# A minibinder at a helix end of peptide deformylase

A proline, with an asparagine before it and an isoleucine after, marks the start of a lysine-rich helix in the target, peptide deformylase from an unclassified member of the Elusimicrobiota. A 66-residue minibinder was modelled against this site. The structures were computed, and every effect on binding described here came from a calculated interface score rather than an experiment.

Target sequence: MALIKILKYPDKVLKTPAERIKNINEDLIKLSKDMIETMYFFNGIGLAANQVGILKKMLVMDVKPDGKKSPVVIFNPEIIGFHGAEMFEEGCLSLPGISARVKRPDKVSISGLSPAGKAIEWEFEGMLARVVQHEIDHLNGVVFIDRVNPISKWKLKKEYSKKNNIVL

Starting binder: MLEEFKKLLILNEEDKEFFKKEPDKFINNYLLPELREFEKENGIKFKDEEHMKKALREMVEEQLAQ

Computed backbone of the complex, before any changes:
């Protein structure tokens, strides 16, 4: 059990696309478990490897649909279909202190690999659809403020800079 | 690379209304800084700022026409 440091915007790694995983190995399985523990410790519902400094296309998430831990791990996730639209308030462990309403499809179809190395094609809706899209964005070097309009993004960057005492 | 930036541009009604009233201010305050960040992230540097401002204005005008 190990907690991993979560990188904070504007760290360059957060804006760097991750690489596809060619072989799932013992180290990546351990990483997924450590990412899940890190996600839970910080009360997050999703975490992408970019956020912990590892440029591999993998994500973890858990929205606790029945109030119990139910973590999901996906390697090489890709959006292969989407439907609908919904505005929802998003925050991010890598951008502490700010949140914004982001418009995203409310249903998505995802392809990828399970931890066992099996090809998966899953359909997500509701909070899981929201979270998986947020985490796939991270894997592509996209943070949630990149999904808002220019004026709102400008305001969010000012707020973030002030709250975290940094210069952007 | 301008086409890639254009694909990422999401305008809402507040942006569109601001642009209609003060187009140069909108470009200079809200879009040009994002293009400069895009340059830095992709290791590129556009040579002609006035050309870039004109291209940004055209991008917004294109969305308004839709």
């Amino acid at each position: 059990m190990a907690l991993i440091k979560i990188l904070k915007y504007p760290d360059k790694v957060l804006k760097t696309p991750a690489e596809r995983i060619k072989n799932i190995n013992e180290d990546l399985i351990k990483l997924s478990k450590d990412m899940i523990e890190t996600m839970y410790f910080f009360n997050g519902i999703g975490l992408a490897a970019n956020q912990v400094g590892i440029l591999k296309k993998m994500l973890v998430m858990d929205v606790k649909p029945d109030g119990k831990k139910s973590p999901v791990v996906i390697f090489n996730p890709e959006i292969i279909g989407f439907h609908g639209a919904e505005m929802f308030e998003e925050g991010c462990l890598s951008l502490p202190g700010i949140s914004a309403r982001v418009k995203r499809p409310d249903k998505v179809s995802i392809s990828g690999l399970s931890p066992a190395g099996k090809a998966i094609e899953w359909e997500f809706e509701g909070m899981l659809a929201r979270v998986v899209q947020h985490e796939i964005d991270h894997l592509n070097g996209v943070v949630f403020i990149d999904r808002v309009n220019p004026i709102s993004k400008w305001k969010l960057k000012k707020e973030y800079s002030k709250k975290n005492n940094i210069v952007l | 690379m301008l086409e890639e930036f254009k694909k990422l541009l999401i305008l809402n009604e507040e942006d569109k209304e601001f642009f209609k009233k003060e187009p140069d201010k909108f470009i200079n305050n809200y879009l040009l800084p994002e293009l400069r960040e895009f340059e830095k992230e992709n290791g590129i540097k556009f040579k002609d700022e006035e050309h870039m401002k004109k291209a940004l204005r055209e991008m917004v005008e294109e969305q308004l026409a839709q």

In the starting model, the binder's second and third helices and a nearby loop surrounded the target's Asn149, Pro150 and Ile151, with acidic side chains reaching toward the target's lysines. Each mutant was compared with the parent sequence, meaning the best design up to that point. All swaps were in the binder.

## 1. Binder position 15

Valine in place of Asp15 was strongly disfavored by the calculation. From the second helix, the aspartate had hydrogen-bonded to the target's Asn149 and to the backbone of its Ile151, packing against both. Valine's side chain can form neither bond, which may explain why no reliable pose emerged. The parent stayed.

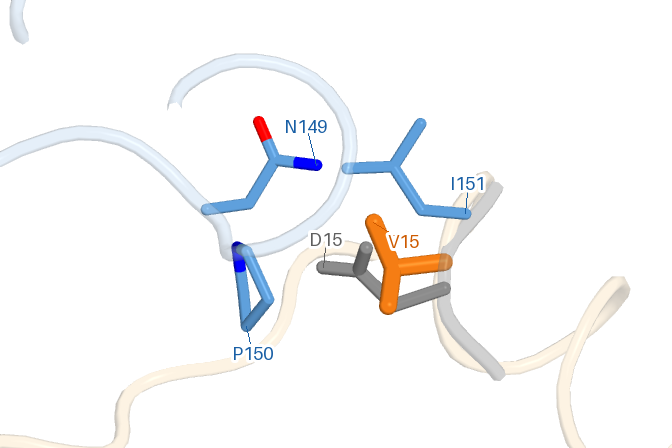
Valine in place of Asp15, laid onto the parent's pose near target Asn149, Pro150 and Ile151, with the old side chain gray, the new one orange and target residues blue. These views use one predicted model apiece and draw its polar contacts as dashes; the text counts only contacts that most of the models share.

## 2. Binder positions 30 and 41

Phenylalanine in place of Tyr30, with aspartate in place of Glu41, was superior by the score. Both sat in the third helix. Phe30 lacked the hydroxyl but kept the ring's packing on the target's Pro150, Ile151 and Trp154. Asp41 still touched target Lys15 and added a salt bridge to it, as did the binder's unchanged Glu37. Better charge pairing may have helped, though neither swap was isolated here. Both were carried forward.

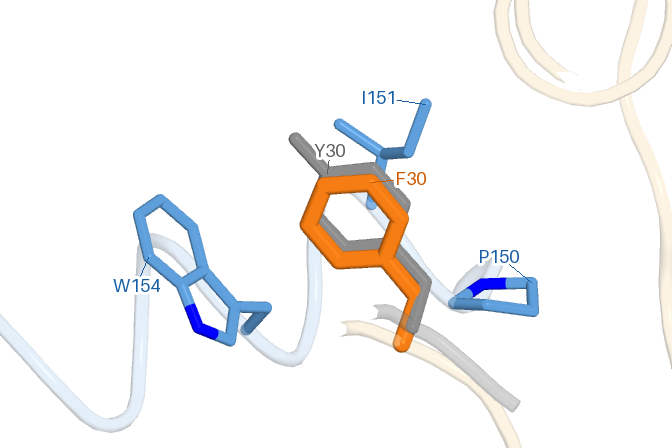
Phenylalanine in place of Tyr30, beside target Pro150, Ile151 and Trp154.

## 3. Binder positions 15 and 26

Lysine in place of Asp15 and tryptophan in place of Phe26 were together predicted to be highly deleterious. The complex could not be modelled with confidence. Lysine reversed the charge near a basic helix, while tryptophan enlarged a ring that had rested on the target's Pro150 and Ile151. Either could have been responsible, and both were discarded.

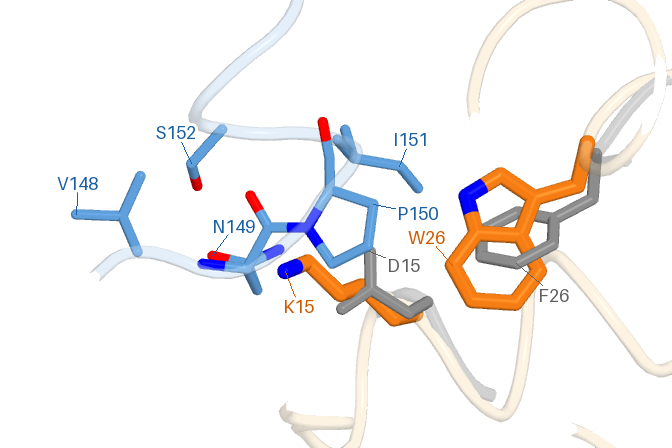
Lysine in place of Asp15 and tryptophan in place of Phe26, overlaid on the parent's pose by target Val148 through Ser152.

## 4. Binder positions 15 and 37

The mutant with asparagine in place of Asp15 and phenylalanine in place of Glu37 was far inferior by the score, and was dropped. Its pose was uncertain. Asparagine kept aspartate's shape without its charge. Phenylalanine could not reproduce Glu37's hydrogen bond to target Tyr9 or its salt bridges to target Lys15 and Lys157. The cost could not be assigned to either swap.

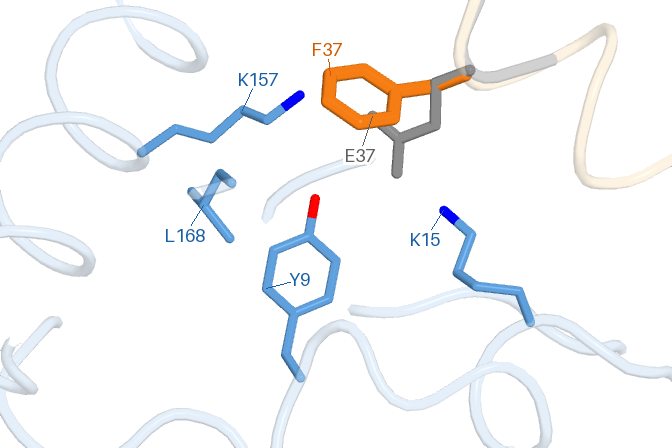
Phenylalanine in place of Glu37, set on the parent's pose among target Tyr9, Lys15, Lys157 and Leu168.

## 5. Binder positions 10 and 30

The calculation heavily disfavored valine in place of Ile10 combined with leucine in place of Phe30. Ile10, in the loop, had packed against target Arg147, and Phe30 against target Pro150, Ile151 and Trp154. Both replacements were smaller, so thinner nonpolar packing was a plausible cause, but there was no dependable pose to inspect. Neither was kept.

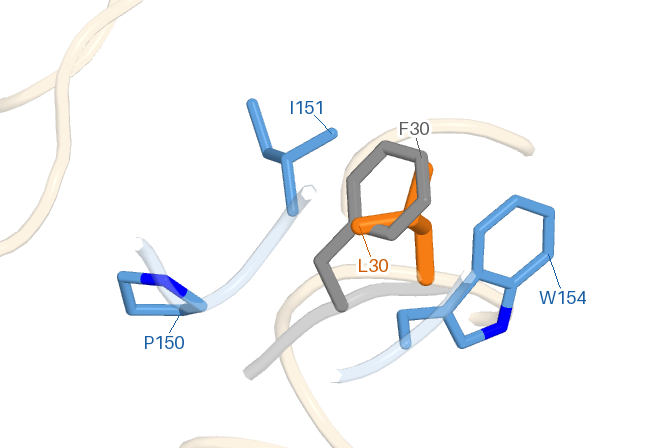
Leucine in place of Phe30, with target Pro150, Ile151 and Trp154.

## 6. Binder positions 15 and 34

Valine in place of Asp15, now with arginine in place of Glu34, was far inferior by the score. No trustworthy pose resulted. Glu34 had formed salt bridges with the target's Lys153 and Lys157, which arginine would be expected to repel. Valine alone had already been very costly, however, so arginine's share was unknown. The parent was retained.

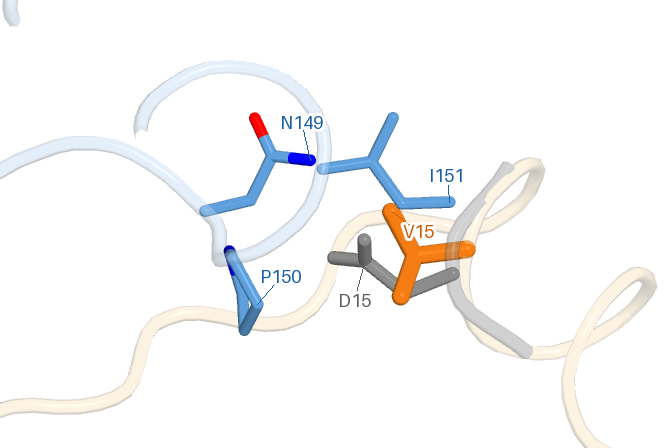
Valine in place of Asp15, superimposed on the parent's pose at target Asn149, Pro150 and Ile151.

## 7. Binder positions 10 and 37

Glutamate in place of Ile10, with aspartate in place of Glu37, was predicted to be beneficial. Position 10 traded packing on target Arg147 for a salt bridge to Lys103, on a target strand. The shorter Asp37 kept its bridge to target Lys157 but no longer bonded to Tyr9 or Lys15, and the binder's Asp41 also lost its bridge to that Lys15. With more lost than gained, the contacts did not readily explain the result. This mutant became the parent sequence.

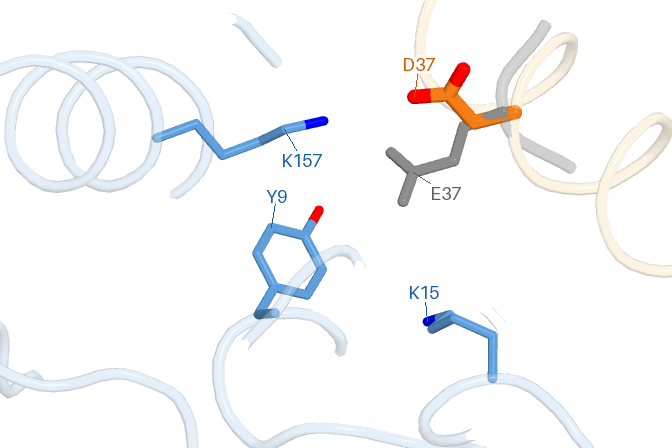
Aspartate in place of Glu37, near target Tyr9, Lys15 and Lys157.

## 8. Binder positions 8 and 15

Glutamine in place of Leu8 and histidine in place of Asp15 were strongly disfavored as a pair by the calculation. Leu8, in the first helix, had only grazed the target's Asp146 and Arg147. Asp15 had been hydrogen-bonded and by now also packed on target Pro150, making a bulky ring there the likelier, though unproven, problem. The mutant had no convincing pose and was set aside.

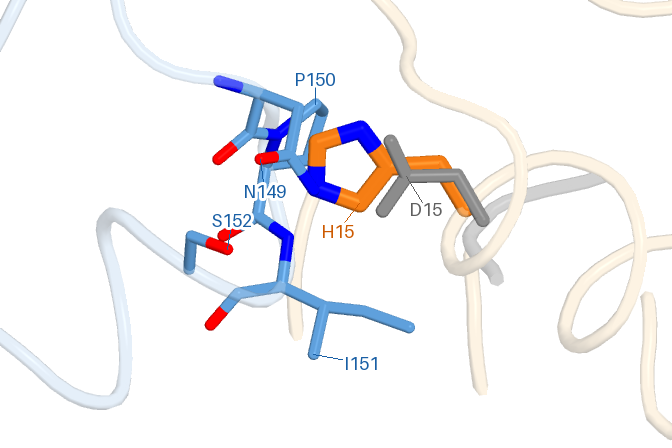
Histidine in place of Asp15, placed on the parent's pose beside target Asn149 through Ser152.

## 9. Binder positions 12 and 37

With histidine in place of Asn12 and glutamine in place of Asp37, the design was inferior by the score. His12, in the loop, preserved both the hydrogen bond and the packing with target Asn149. Neutral Gln37 gave up the salt bridge to target Lys157 and only brushed target Lys15, to which the binder's Asp41 bridged again. The lost pairing with Lys157 may have mattered most, although histidine could not be cleared. The parent stood.

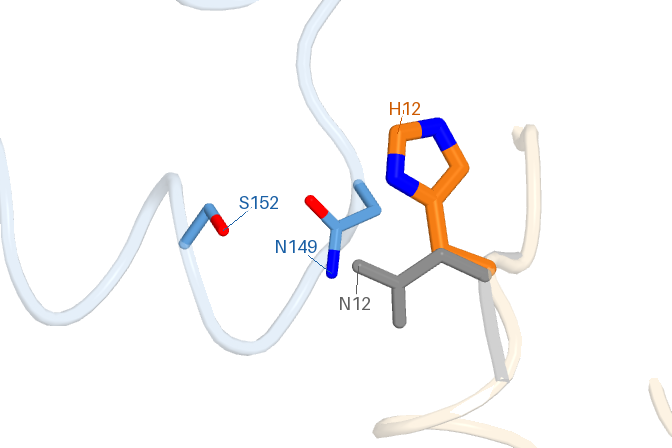
Histidine in place of Asn12, next to target Asn149 and Ser152.

## 10. Binder positions 14 and 37

Tryptophan in place of Glu14, with tyrosine in place of Asp37, was predicted to be severely deleterious. Glu14, in the second helix, had packed on target Ile151 and paired with target Lys155, while Asp37 had paired with target Lys157. Replacing both acids with large aromatics presumably weakened the charge complementarity, though the pose was too uncertain to tell. Neither swap survived.

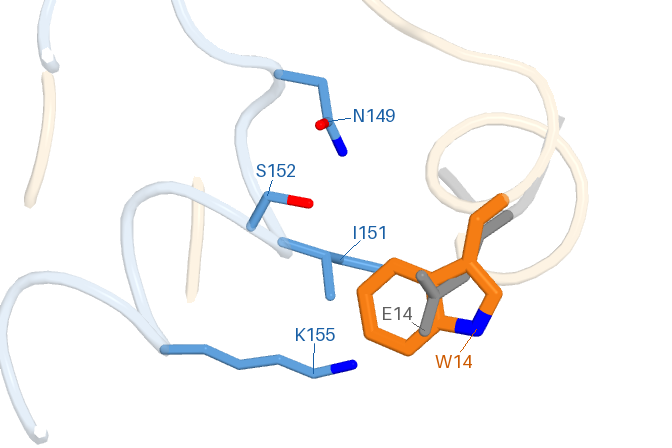
Tryptophan in place of Glu14, laid onto the parent's pose near target Asn149, Ile151, Ser152 and Lys155.

## 11. Binder position 15

Glutamate in place of Asp15 was far inferior by the score and was rejected. The charge was unchanged and the side chain just one methylene longer, yet the binder could no longer be placed reliably. This suggested that the hydrogen bonds to target Asn149 and the Ile151 backbone depended on aspartate's exact reach.

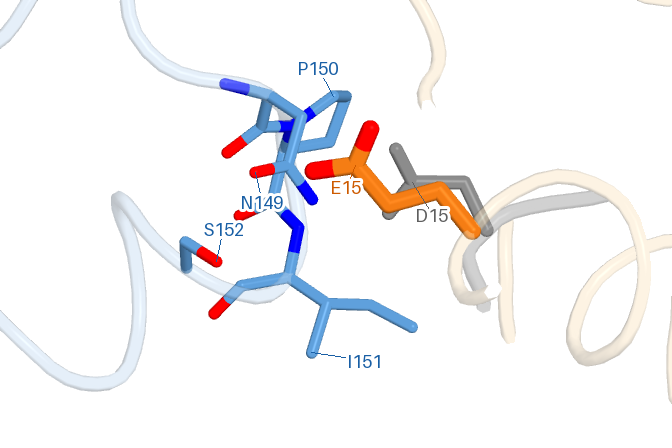
Glutamate in place of Asp15, overlaid on the parent's pose at target Asn149 through Ser152.

## 12. Binder position 41

The calculation strongly disfavored glutamate in place of Asp41, a return to the starting residue. Either acid packed against target Lys15, but in the mutant the binder's Phe30 lost contact with target Pro150. The longer side chain may have shifted the third helix, though the local contacts did not account for so large an effect. Asp41 remained.

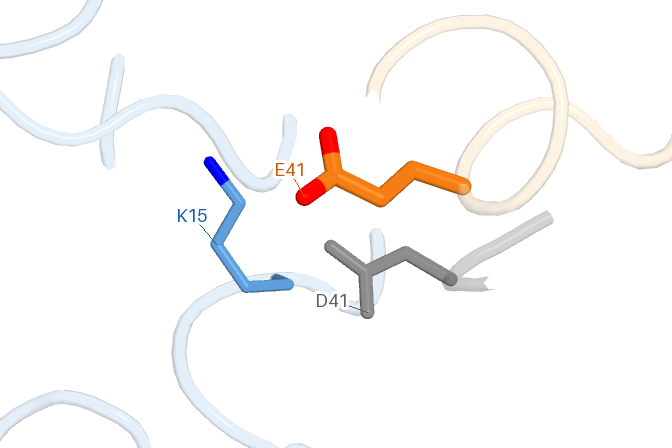
Glutamate in place of Asp41, beside target Lys15.

## 13. Binder position 29

Threonine in place of Asn29 was favored by the calculation. The asparagine, in the third helix, had scarcely reached the target's Trp154, whereas threonine packed against it. Its methyl-bearing branch probably offered the indole ring a better nonpolar partner than an amide had. Thr29 entered the parent sequence.

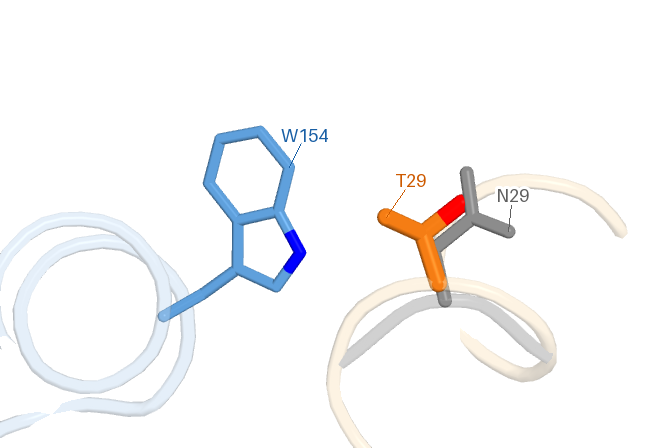
Threonine in place of Asn29, against target Trp154.

## 14. Binder position 10

Serine in place of Glu10 was predicted to be essentially neutral. In the current parent, the glutamate made only glancing contact with the target's Lys103, Asn149 and Pro150, and serine just skimmed the latter two. The salt bridge seen earlier was thus apparently neither persistent nor essential. Glu10 was left in place.

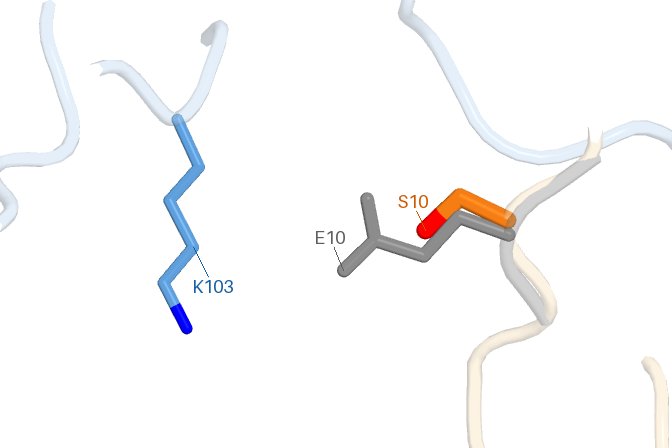
Serine in place of Glu10, with target Lys103.

## 15. Binder positions 9 and 12

Tyrosine in place of Leu9, with threonine in place of Asn12, proved far inferior by the score. Both lay in the loop. Tyr9 packed on target Pro150 as leucine had. Thr12 still touched target Asn149 but lost the hydrogen bond, and the binder's Asp15 no longer packed on Pro150. The missing bond was a reasonable suspect, though the larger tyrosine might also have displaced the loop. Both swaps were dropped.

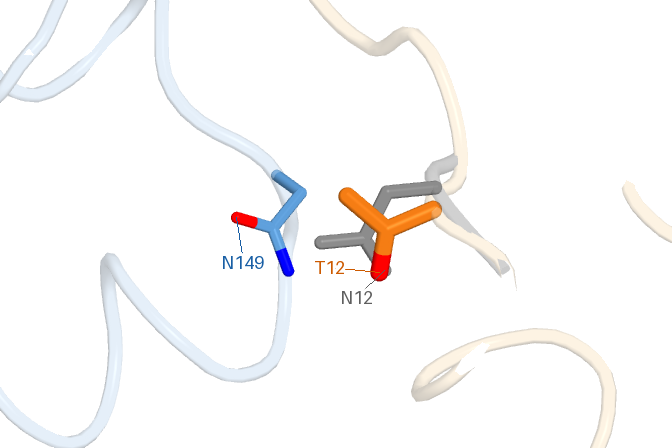
Threonine in place of Asn12, beside target Asn149.

## 16. Binder positions 15 and 26

A large deleterious effect was predicted for glutamine in place of Asp15 with isoleucine in place of Phe26. Glutamine was longer than aspartate and uncharged, and isoleucine removed a ring that had lain on the target's Pro150 and Ile151. With paired swaps and no credible pose, the effects could not be separated. The parent was unchanged.

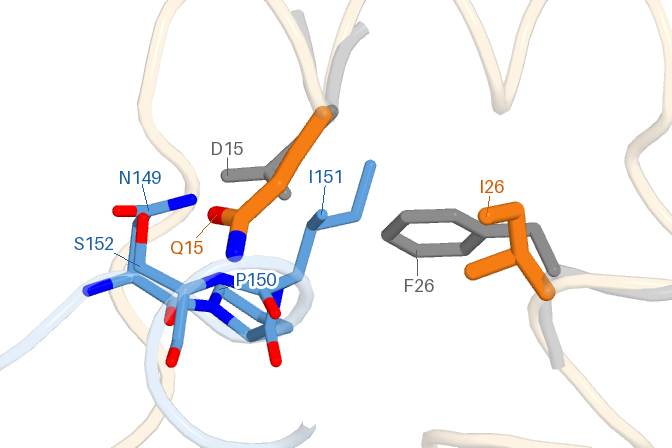
Glutamine in place of Asp15 and isoleucine in place of Phe26, set on the parent's pose near target Asn149 through Ser152.

## 17. Binder positions 15 and 30

Glutamine in place of Asp15, this time with tyrosine in place of Phe30, was heavily disfavored by the calculation. The mutant had no well-defined pose and was not kept. Tyrosine had packed on the target's Pro150, Ile151 and Trp154 in the starting design, so disruption of Asp15's hydrogen bonds seemed the more probable cause.

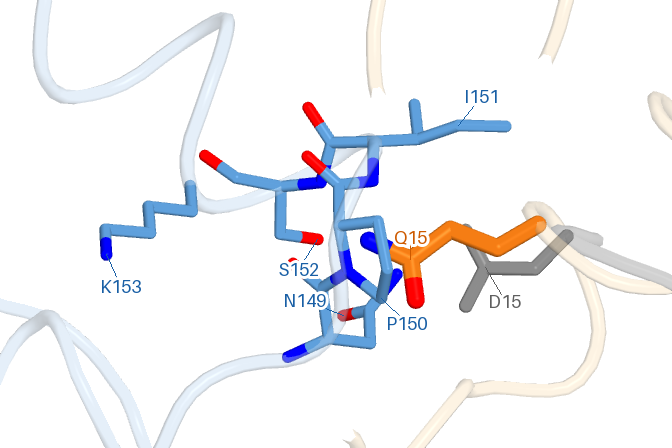
Glutamine in place of Asp15, superimposed on the parent's pose by target Asn149 through Lys153.

## 18. Binder position 15

Glutamate in place of Asp15, retried in the parent carrying Thr29, was again far inferior by the score. The pose was once more unreliable. The added packing on target Trp154 evidently could not compensate for a longer acid at Asn149 and Ile151, and aspartate stayed.

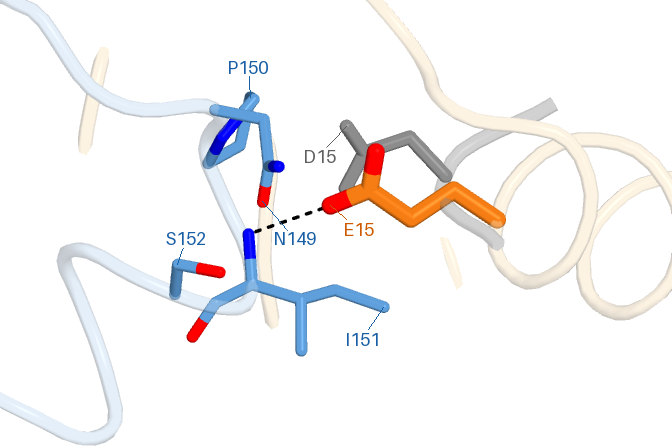
Glutamate in place of Asp15, with target Asn149, Pro150, Ile151 and Ser152.

## 19. Binder positions 31 and 58

Histidine in place of Leu31 and arginine in place of Glu58 were jointly predicted to be very deleterious. Leu31, in the third helix, had packed on target Pro150, while Glu58, in the fourth, had no consistent target contact. A polar ring may have suited the proline poorly, or either swap may have disturbed the binder's fold. No clear pose was obtained, and neither was adopted.

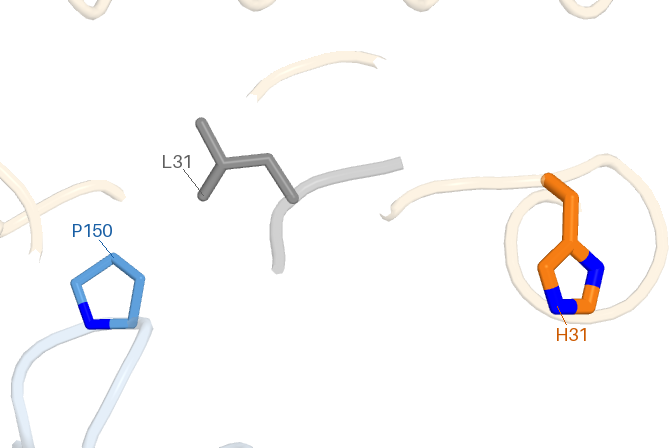
Histidine in place of Leu31, laid onto the parent's pose beside target Pro150.

## What the predictions favor

The best design was mutant 13, which differed from the start by Glu10, Thr29, Phe30, Asp37 and Asp41. It was far superior to the starting binder by the score, and its interface was predicted with confidence.

Final binder: MLEEFKKLLELNEEDKEFFKKEPDKFINTFLLPELRDFEKDNGIKFKDEEHMKKALREMVEEQLAQ

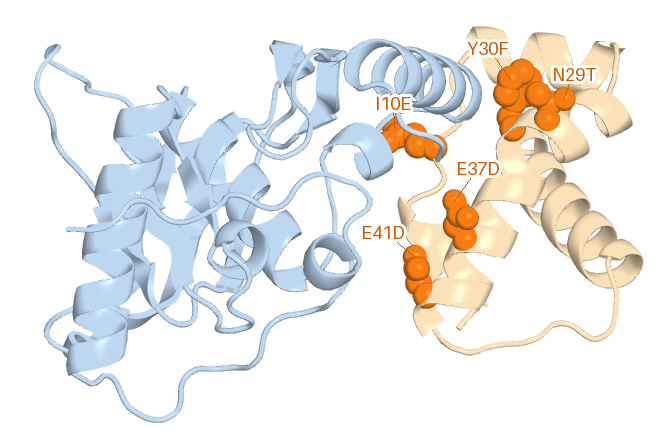
The final complex, with the target pale blue, the binder pale orange and the side chains that differ from the start as orange spheres.

The predictions favored, above all, aspartate at binder position 15, hydrogen-bonded to target Asn149 and the Ile151 backbone. Every mutant that replaced it lost a reliable pose, and valine or glutamate alone was enough. The binder's Asn12 supplied a further hydrogen bond to Asn149.

Around this polar anchor, the models favored a nonpolar cover. The binder's Leu9, Leu11 and Leu31 met target Pro150, Phe18 met Ile151, and Phe26 and Phe30 spanned both. Thr29 joined Phe30 on target Trp154. At the rim, acids suited the target's lysines: Glu14 for Lys155, Glu34 for Lys153 and Lys157, Asp37 for Lys157, and Asp41, strongly preferred over glutamate, for Lys15. Position 10 accepted serine about as well as glutamate.

The calculations argued most clearly against replacing Asp15 or lengthening Asp41. Shrinking the aromatic residues, making Leu31 polar, losing the hydrogen bond at position 12, and neutralizing or reversing the rim acids also appeared unfavorable, although that evidence came only from paired swaps.